# Side-chain recognition between a nanobody and a NIPSNAP family protein

The target is a NIPSNAP family containing protein from Actinocatenispora.

Target sequence: MITCHLRYEIDPARVDAFEEYVTGWVPIVTRNGGVHHGCYLPHEGANDIGYALFSFPSLADYERYRERIRRDEDARLLWKLATRTECIRRFDRTFLRPASPRTEQS

Starting nanobody, numbered sequentially along the chain: QVQLQESGGGLVQAGGSLRLSCVASGRIEDIFYTVWFRQAPGKERKFVAAIIRRYTLYAESVKGRFTISRDNAKNTVHLQMNSLKPEDTAVYYCHSYDRSRDEHYWGKGTQVTVSS

Backbone model:
């Protein structure tokens, strides 16, 4: 299992556009074999940082996902939305392994 | 259950106008976007315009000439096409996405022919 962590630097005047963008990815990730763990918008503290997390079984599965989304019409529309609104200033993609709490033997 | 039907195509002289309609039948819960594509014979389908919630998007080749709009009361999306050129000749298709159902709806297309 590999988890993709996305950290977005956004324009705080365009959080509504960012919300449409980032939530629009949920069904795209899911139908392409991923598990989406949620989208997170600014609330308290920094007003210009958002997050999304999703997982795939492996980096190979993630690469196949990357190939599929290059041709995905919904993904293309979301990219056009982000470009038109300029809601995203930059983002970082980090690949992590999930940590699980150890369960005590009962 | 939901079907899309395009209308408003036809033959028009260069410089003329047409208004395409994309009408949804059946119940729609949460249309995230509606897109117009066009396809000329032997060519790949090309993006024309989209409405995503309250945001509108246009291909550079049609910006300033085409306007997409939505009439929620009639479950209808319109494409107003002004200053038409022979290069705009194609079959125009509408496509809608209902996000709450994760369902995609397609029309059958309407022919637009622009003569010089």
């Amino acid at each position: 299992m590999i988890t993709c962590h996305l950290r977005y630097e956004i324009d705080p005047a365009r959080v509504d556009a960012f919300e449409e963008y980032v939530t629009g990815w949920v069904p795209i990730v899911t139908r392409n074999g991923g598990v989406h763990h949620g989208c997170y918008l600014p609330h308290e503290g920094a007003n210009d940082i958002g997050y999304a997390l999703f997982s795939f079984p492996s980096l190979a599965d993630y690469e196949r996902y990357r190939e599929r989304i290059r041709r995905d019409e919904d993904a293309r529309l979301l990219w056009k939305l982000a470009t038109r609104t300029e809601c995203i200033r930059r983002f970082d993609r980090t690949f992590l392994r999930p940590a699980s709490p150890r369960t005590e033997q009962s | 259950q939901v079907q899309l039907q395009e209308s408003g195509g036809g033959l028009v002289q260069a410089g003329g106008s047409l208004r395409l309609s994309c009408v949804a039948s059946g119940r729609i819960e949460d249309i995230f976007y509606t897109v117009w594509f066009r396809q000329a014979p032997g060519k790949e389908r090309k993006f024309v315009a989209a409405i995503i919630r309250r945001y509108t998007l246009y291909a550079e080749s049609v910006k300033g000439r085409f306007t997409i709009s939505r009439d929620n009361a009639k479950n209808t999306v319109h494409l107003q096409m002004n200053s038409l050129k022979p290069e705009d000749t194609a079959v125009y298709y509408c496509h809608s996405y209902d996000r709450s159902r994760d369902e995609h709806y397609w029309g059958k297309g309407t022919q637009v022919t622009v003569s010089s």

All structures and changes in binding reported here were predicted by computation, and none was measured.

## 1. Tyr55→Met

The binder's Tyr55, in CDR2, lay against the target's Ala17, Leu81 and Thr85. With Tyr55→Met in place, predicted binding fell sharply. The mutant could not be placed reliably on the target and was dropped. A flexible thioether may have been a poor substitute for a flat ring on this largely nonpolar patch.

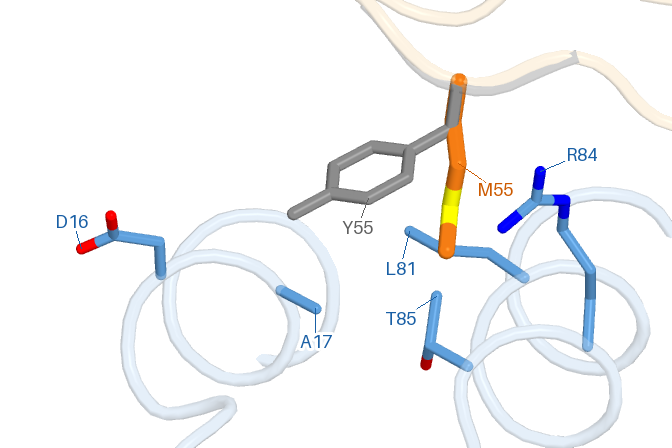
Tyr55→Met overlaid on the parent's pose near target Ala17, Leu81 and Thr85, with the old side chain gray, the new one orange and target residues blue. Throughout, dashed lines are the polar contacts of just the one model drawn; only those that persist from model to model count as bonds in the text.

## 2. Tyr33→Val and Arg53→Asn

In CDR1, Tyr33 hydrogen-bonded to target Asp74 and touched Leu77, while Arg53 in CDR2 formed a salt bridge with target Glu20. Modelled affinity diminished relative to the parent sequence, and the pair was discarded. No dependable binding geometry emerged. Valine cannot supply tyrosine's hydrogen bond, but this mutant did not separate the two changes.

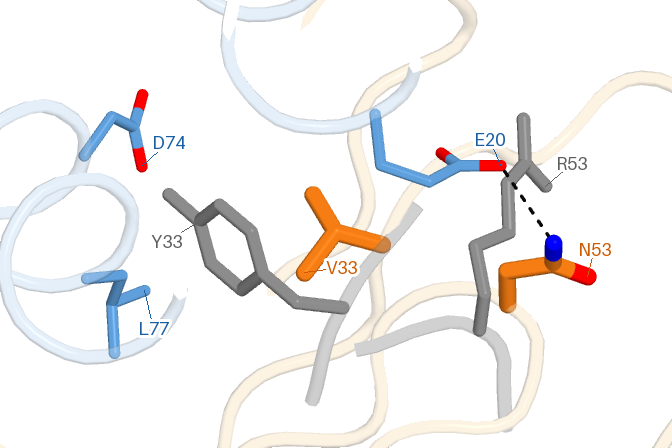
Tyr33→Val and Arg53→Asn with target Glu20, Asp74 and Leu77.

## 3. Leu57→Gln and Tyr97→Phe

Leu57 in CDR2 nestled among the target's Lys80, Leu81 and Arg84, and Tyr97 in CDR3 rested on target Pro27. Together, the changes were expected to weaken the complex greatly, and neither was kept. The mutant's placement was uncertain. A polar amide may have suited leucine's hydrophobic site badly, although the lost hydroxyl at position 97 could also have contributed.

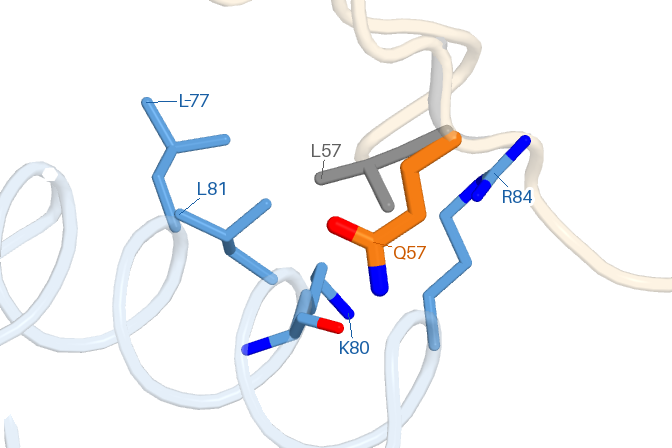
Leu57→Gln overlaid on the parent's pose beside target Leu77, Lys80, Leu81 and Arg84.

## 4. Thr56→Val

Thr56 in CDR2 made a backbone hydrogen bond to target Arg84. The computed verdict on Thr56→Val was essentially unchanged binding, so threonine stayed. Valine only grazed Arg84, and the binder's framework Phe37 lost contact with target Glu73. Neither interaction appeared essential.

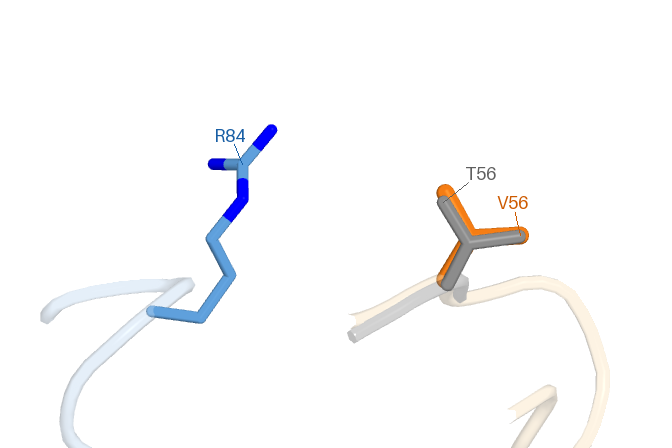
Thr56→Val beside target Arg84.

## 5. Tyr97→Arg

The binder's Tyr97 had target Pro27 as its only partner. For the Tyr97→Arg mutant, predicted affinity improved, and it became the parent sequence. Arginine hydrogen-bonded to the backbone of target Gly24 and formed a salt bridge with Asp74, while the binder's Asp102 settled against Pro27. These gains apparently outweighed two new like-charge approaches, binder Arg97 to target Arg31 and binder Asp102 to target Asp74.

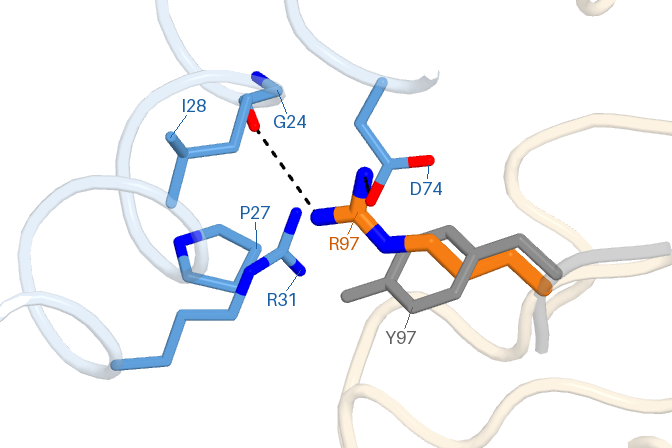
Tyr97→Arg among target Gly24, Pro27, Arg31 and Asp74.

## 6. Tyr55→Arg

In the new parent sequence, Tyr55 hydrogen-bonded to target Asp16 besides covering Ala17, Leu81 and Thr85. Introducing Tyr55→Arg greatly decreased modelled affinity, and tyrosine was retained. The complex had no convincing arrangement. Arginine could in principle pair with Asp16, but probably could not replace the ring's nonpolar contacts.

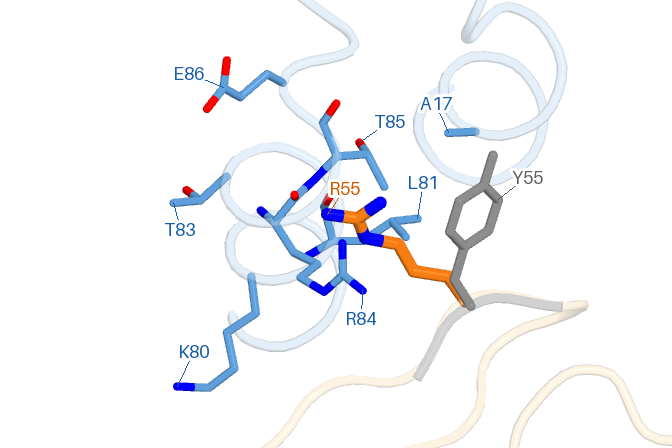
Tyr55→Arg overlaid on the parent's pose near target Ala17, Leu81, Arg84 and Thr85.

## 7. Arg101→Ser

Arg101 in CDR3 had no persistent partner on the target. With Arg101→Ser in place, predicted binding stayed about level, and the change was not adopted. Serine was equally uninvolved, as would suit a position outside the interface. A new hydrogen bond from the binder's Tyr55 to the backbone of target Ala17 brought no evident advantage.

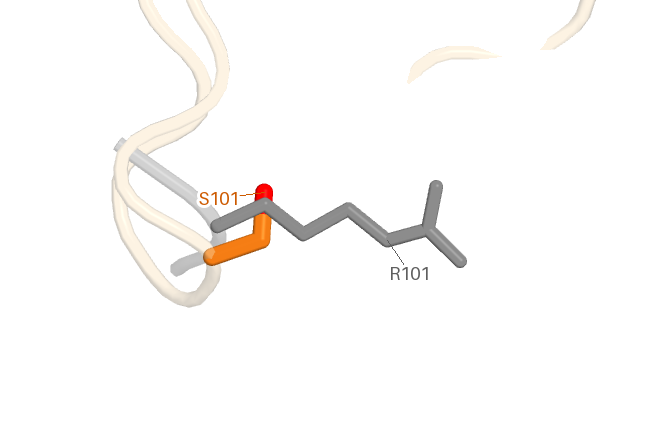
Arg101→Ser, with no target residue near enough to be drawn.

## 8. Tyr55→Lys

This mutant again replaced the binder ring that spanned target Asp16, Ala17, Leu81 and Thr85. Computed affinity dropped far below that of the parent sequence, which stood. As with methionine and arginine, no trustworthy complex was obtained, suggesting that a long, flexible chain fitted poorly here whether charged or neutral.

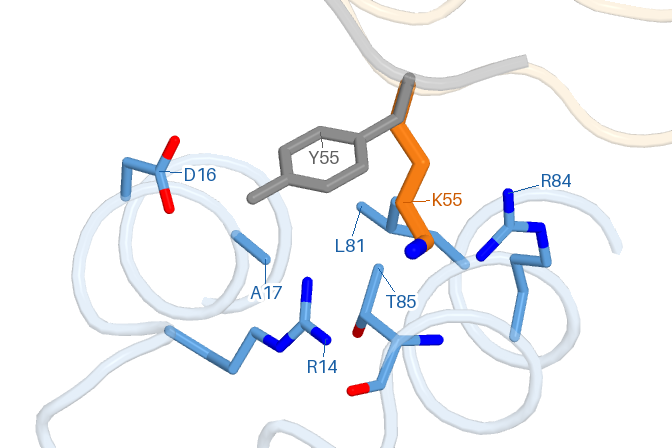
Tyr55→Lys overlaid on the parent's pose near target Asp16, Ala17, Leu81 and Thr85.

## 9. Leu57→Phe

The binder's Leu57 sat against Lys80, Leu81 and Arg84 on a target helix. Leu57→Phe was expected to weaken the complex severely and was set aside. The mutant's position on the target remained unresolved. Because phenylalanine is also hydrophobic, the site probably selected for leucine's size and branched shape.

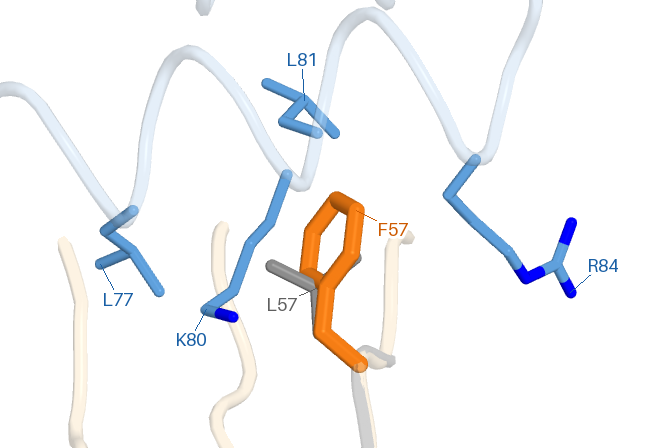
Leu57→Phe overlaid on the parent's pose beside target Leu77, Lys80, Leu81 and Arg84.

## 10. Arg53→Gly

The binder's Arg53 lay along target Glu20 and paired with its charge. The predicted verdict on Arg53→Gly was improved binding, and the change entered the parent sequence. Glycine scarcely reached Glu20, and the binder's Arg99 lost a hydrogen bond to target Thr23, so the contacts did not explain the gain. Arginine's bulk may have cost more than its salt bridge repaid.

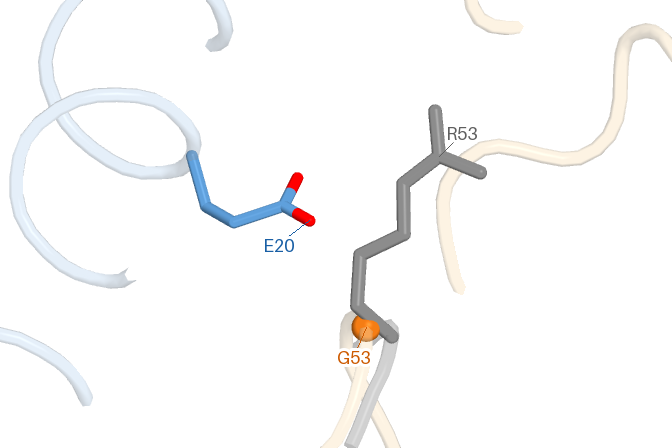
Arg53→Gly beside target Glu20.

## 11. Asp102→Asn

Asp102 in CDR3 touched target Pro27 and now formed a salt bridge with Arg31, though it also lay near the target's acidic Asp74. For the Asp102→Asn mutant, modelled affinity declined steeply, so aspartate stayed. Asparagine kept only the Pro27 contact, and the binder's Arg97 shifted from target Asp74 toward Pro27. Since the two side chains are similar in shape, the negative charge was probably what mattered.

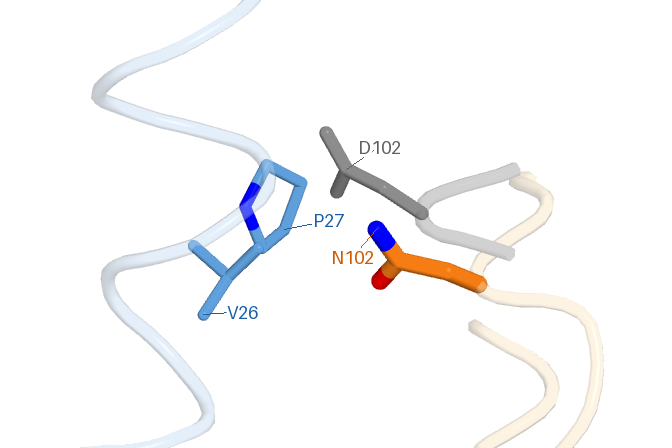
Asp102→Asn near target Val26 and Pro27, with the parent overlaid on the mutant's pose.

## 12. Tyr55→His

The binder's Tyr55 still combined a hydrogen bond to target Asp16 with contacts on Ala17, Leu81 and Thr85. Introducing Tyr55→His decreased predicted affinity, and it was not carried forward. Histidine preserved the latter three contacts but lost Asp16. The penalty was milder than for the flexible replacements, suggesting that a ring secured the fit and that tyrosine's reach and hydroxyl added to it.

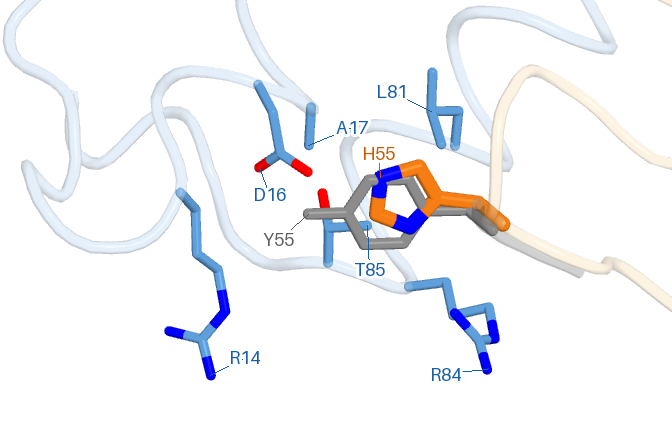
Tyr55→His among target Asp16, Ala17, Leu81 and Thr85.

## 13. Arg97→Leu

The binder's Arg97 hydrogen-bonded to the target's Gly24 backbone and lay against Asp74, with Arg31 nearby. With Arg97→Leu in place, computed binding fell markedly, and arginine was kept. Leucine merely brushed target Pro27. The site seemed to call for a long hydrogen-bond donor with a charge complementary to Asp74.

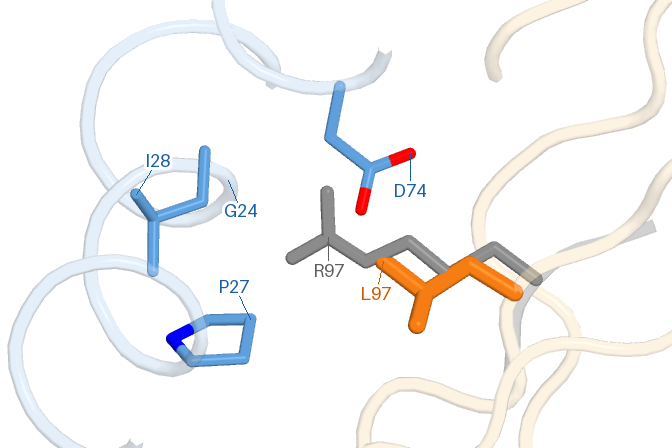
Arg97→Leu among target Gly24, Pro27, Ile28 and Asp74.

## 14. Tyr33→Ile

The binder's Tyr33 donated a hydrogen bond to target Asp74 and leaned on Leu77. Predicted affinity diminished greatly relative to the parent sequence, and the change was rejected. Isoleucine touched Asp74 without bonding to it. The binder also lost the contacts of Phe47, Arg97 and Asp102 with target Lys80, Gly24 and Pro27, respectively, so tyrosine may have helped seat the wider interface.

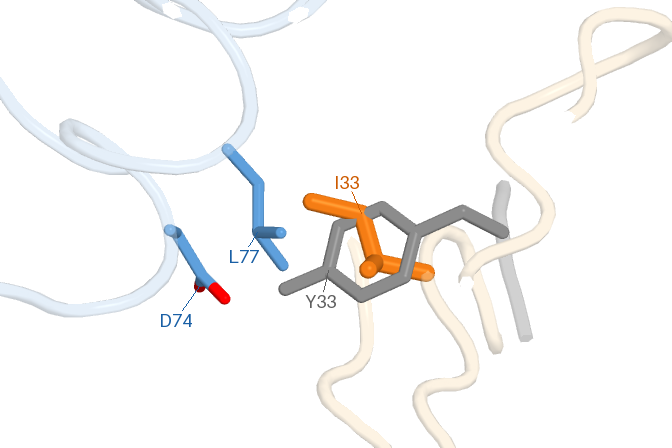
Tyr33→Ile beside target Asp74 and Leu77.

## 15. Gly53→Asn and His95→Asn

The binder's Gly53 made only marginal contact with target Glu20, and His95 in CDR3 had no lasting target contact. The two changes were expected to strengthen the complex, and both joined the parent sequence. Asn53 rested against Glu20 and hydrogen-bonded to it, while Asn95 stayed off the target. The new bond was a plausible cause, but an indirect effect from position 95 could not be excluded. The result also cast suspicion on Val33 in mutant 2, which had likewise carried Asn53.

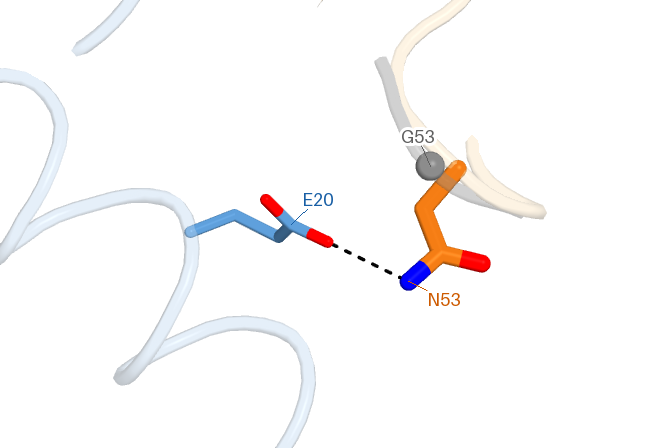
Gly53→Asn beside target Glu20.

## 16. Ile52→Gly and Asp102→Ser

Ile52 in CDR2 contacted target Glu20, Leu77 and Leu81, while the binder's Asp102 touched Pro27 and paired with Arg31. The modelled verdict was greatly reduced binding, and neither change was kept. No credible docking arrangement remained. Losing either the hydrophobic side chain or the charge could have been responsible, and mutant 11 had already pointed to the importance of the charge.

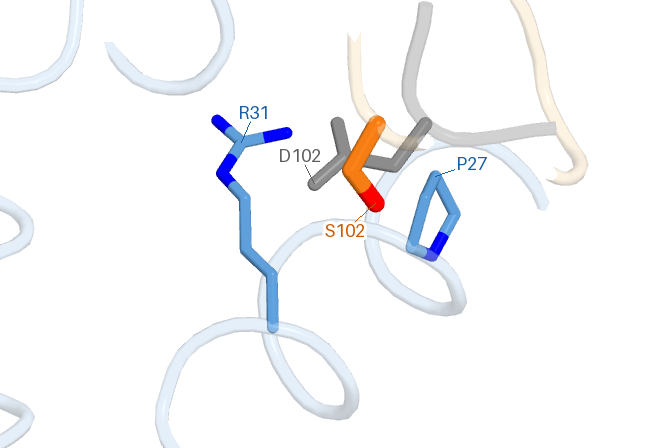
Asp102→Ser beside target Pro27 and Arg31.

## 17. His104→Gly

His104 in CDR3 hydrogen-bonded to target Asp74. For the His104→Gly mutant, predicted affinity declined heavily, leaving the parent sequence in place. Glycine made no steady contact. The binder's Arg97 regained a salt bridge with Asp74 but lost its bond to target Gly24, and binder Phe47 left target Leu77. Histidine probably helped organize the polar network around Asp74.

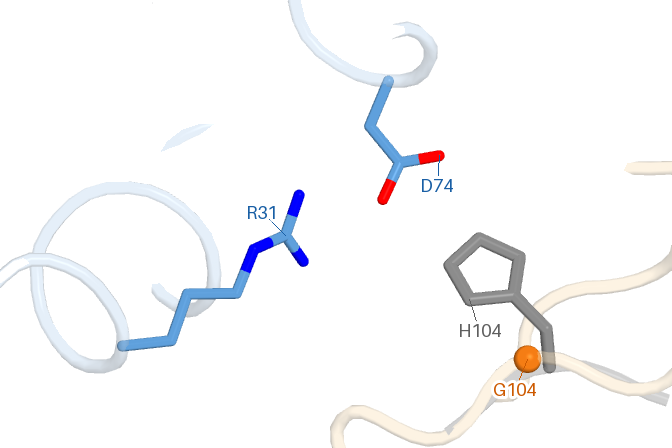
His104→Gly near target Arg31 and Asp74.

## What the predictions favor

The best design was mutant 15, which carried Arg53→Asn, His95→Asn and Tyr97→Arg. It had a confidently modelled interface and was predicted to bind far better than the starting nanobody.

Final sequence: QVQLQESGGGLVQAGGSLRLSCVASGRIEDIFYTVWFRQAPGKERKFVAAIINRYTLYAESVKGRFTISRDNAKNTVHLQMNSLKPEDTAVYYCNSRDRSRDEHYWGKGTQVTVSS

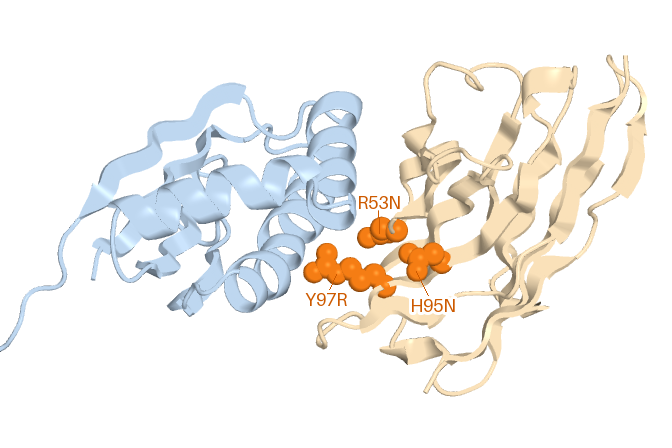
The final complex, with the target pale blue, the binder pale orange and side chains that differ from the start as orange spheres.

On the target's nonpolar helical surface around Leu77 and Leu81, the predictions favored closely fitting binder side chains: tyrosine at 55, which also reached target Asp16, and leucine at 57. The binder's Phe47 and Ile52 shared this surface, although neither was tested alone.

The polar sites favored specific partners: binder Tyr33 and His104 for target Asp74, Arg97 between Asp74 and the Gly24 backbone, and Asp102 for Arg31. Opposite target Glu20, a compact residue at binder position 53 fared better than arginine. Positions 56 and 101 tolerated the single change tried at each.

The predictions argued against flexible chains at binder position 55, a bulky ring at 57, aliphatic residues at 33 or 97, and removal of the charge at 102 or the side chain at 104.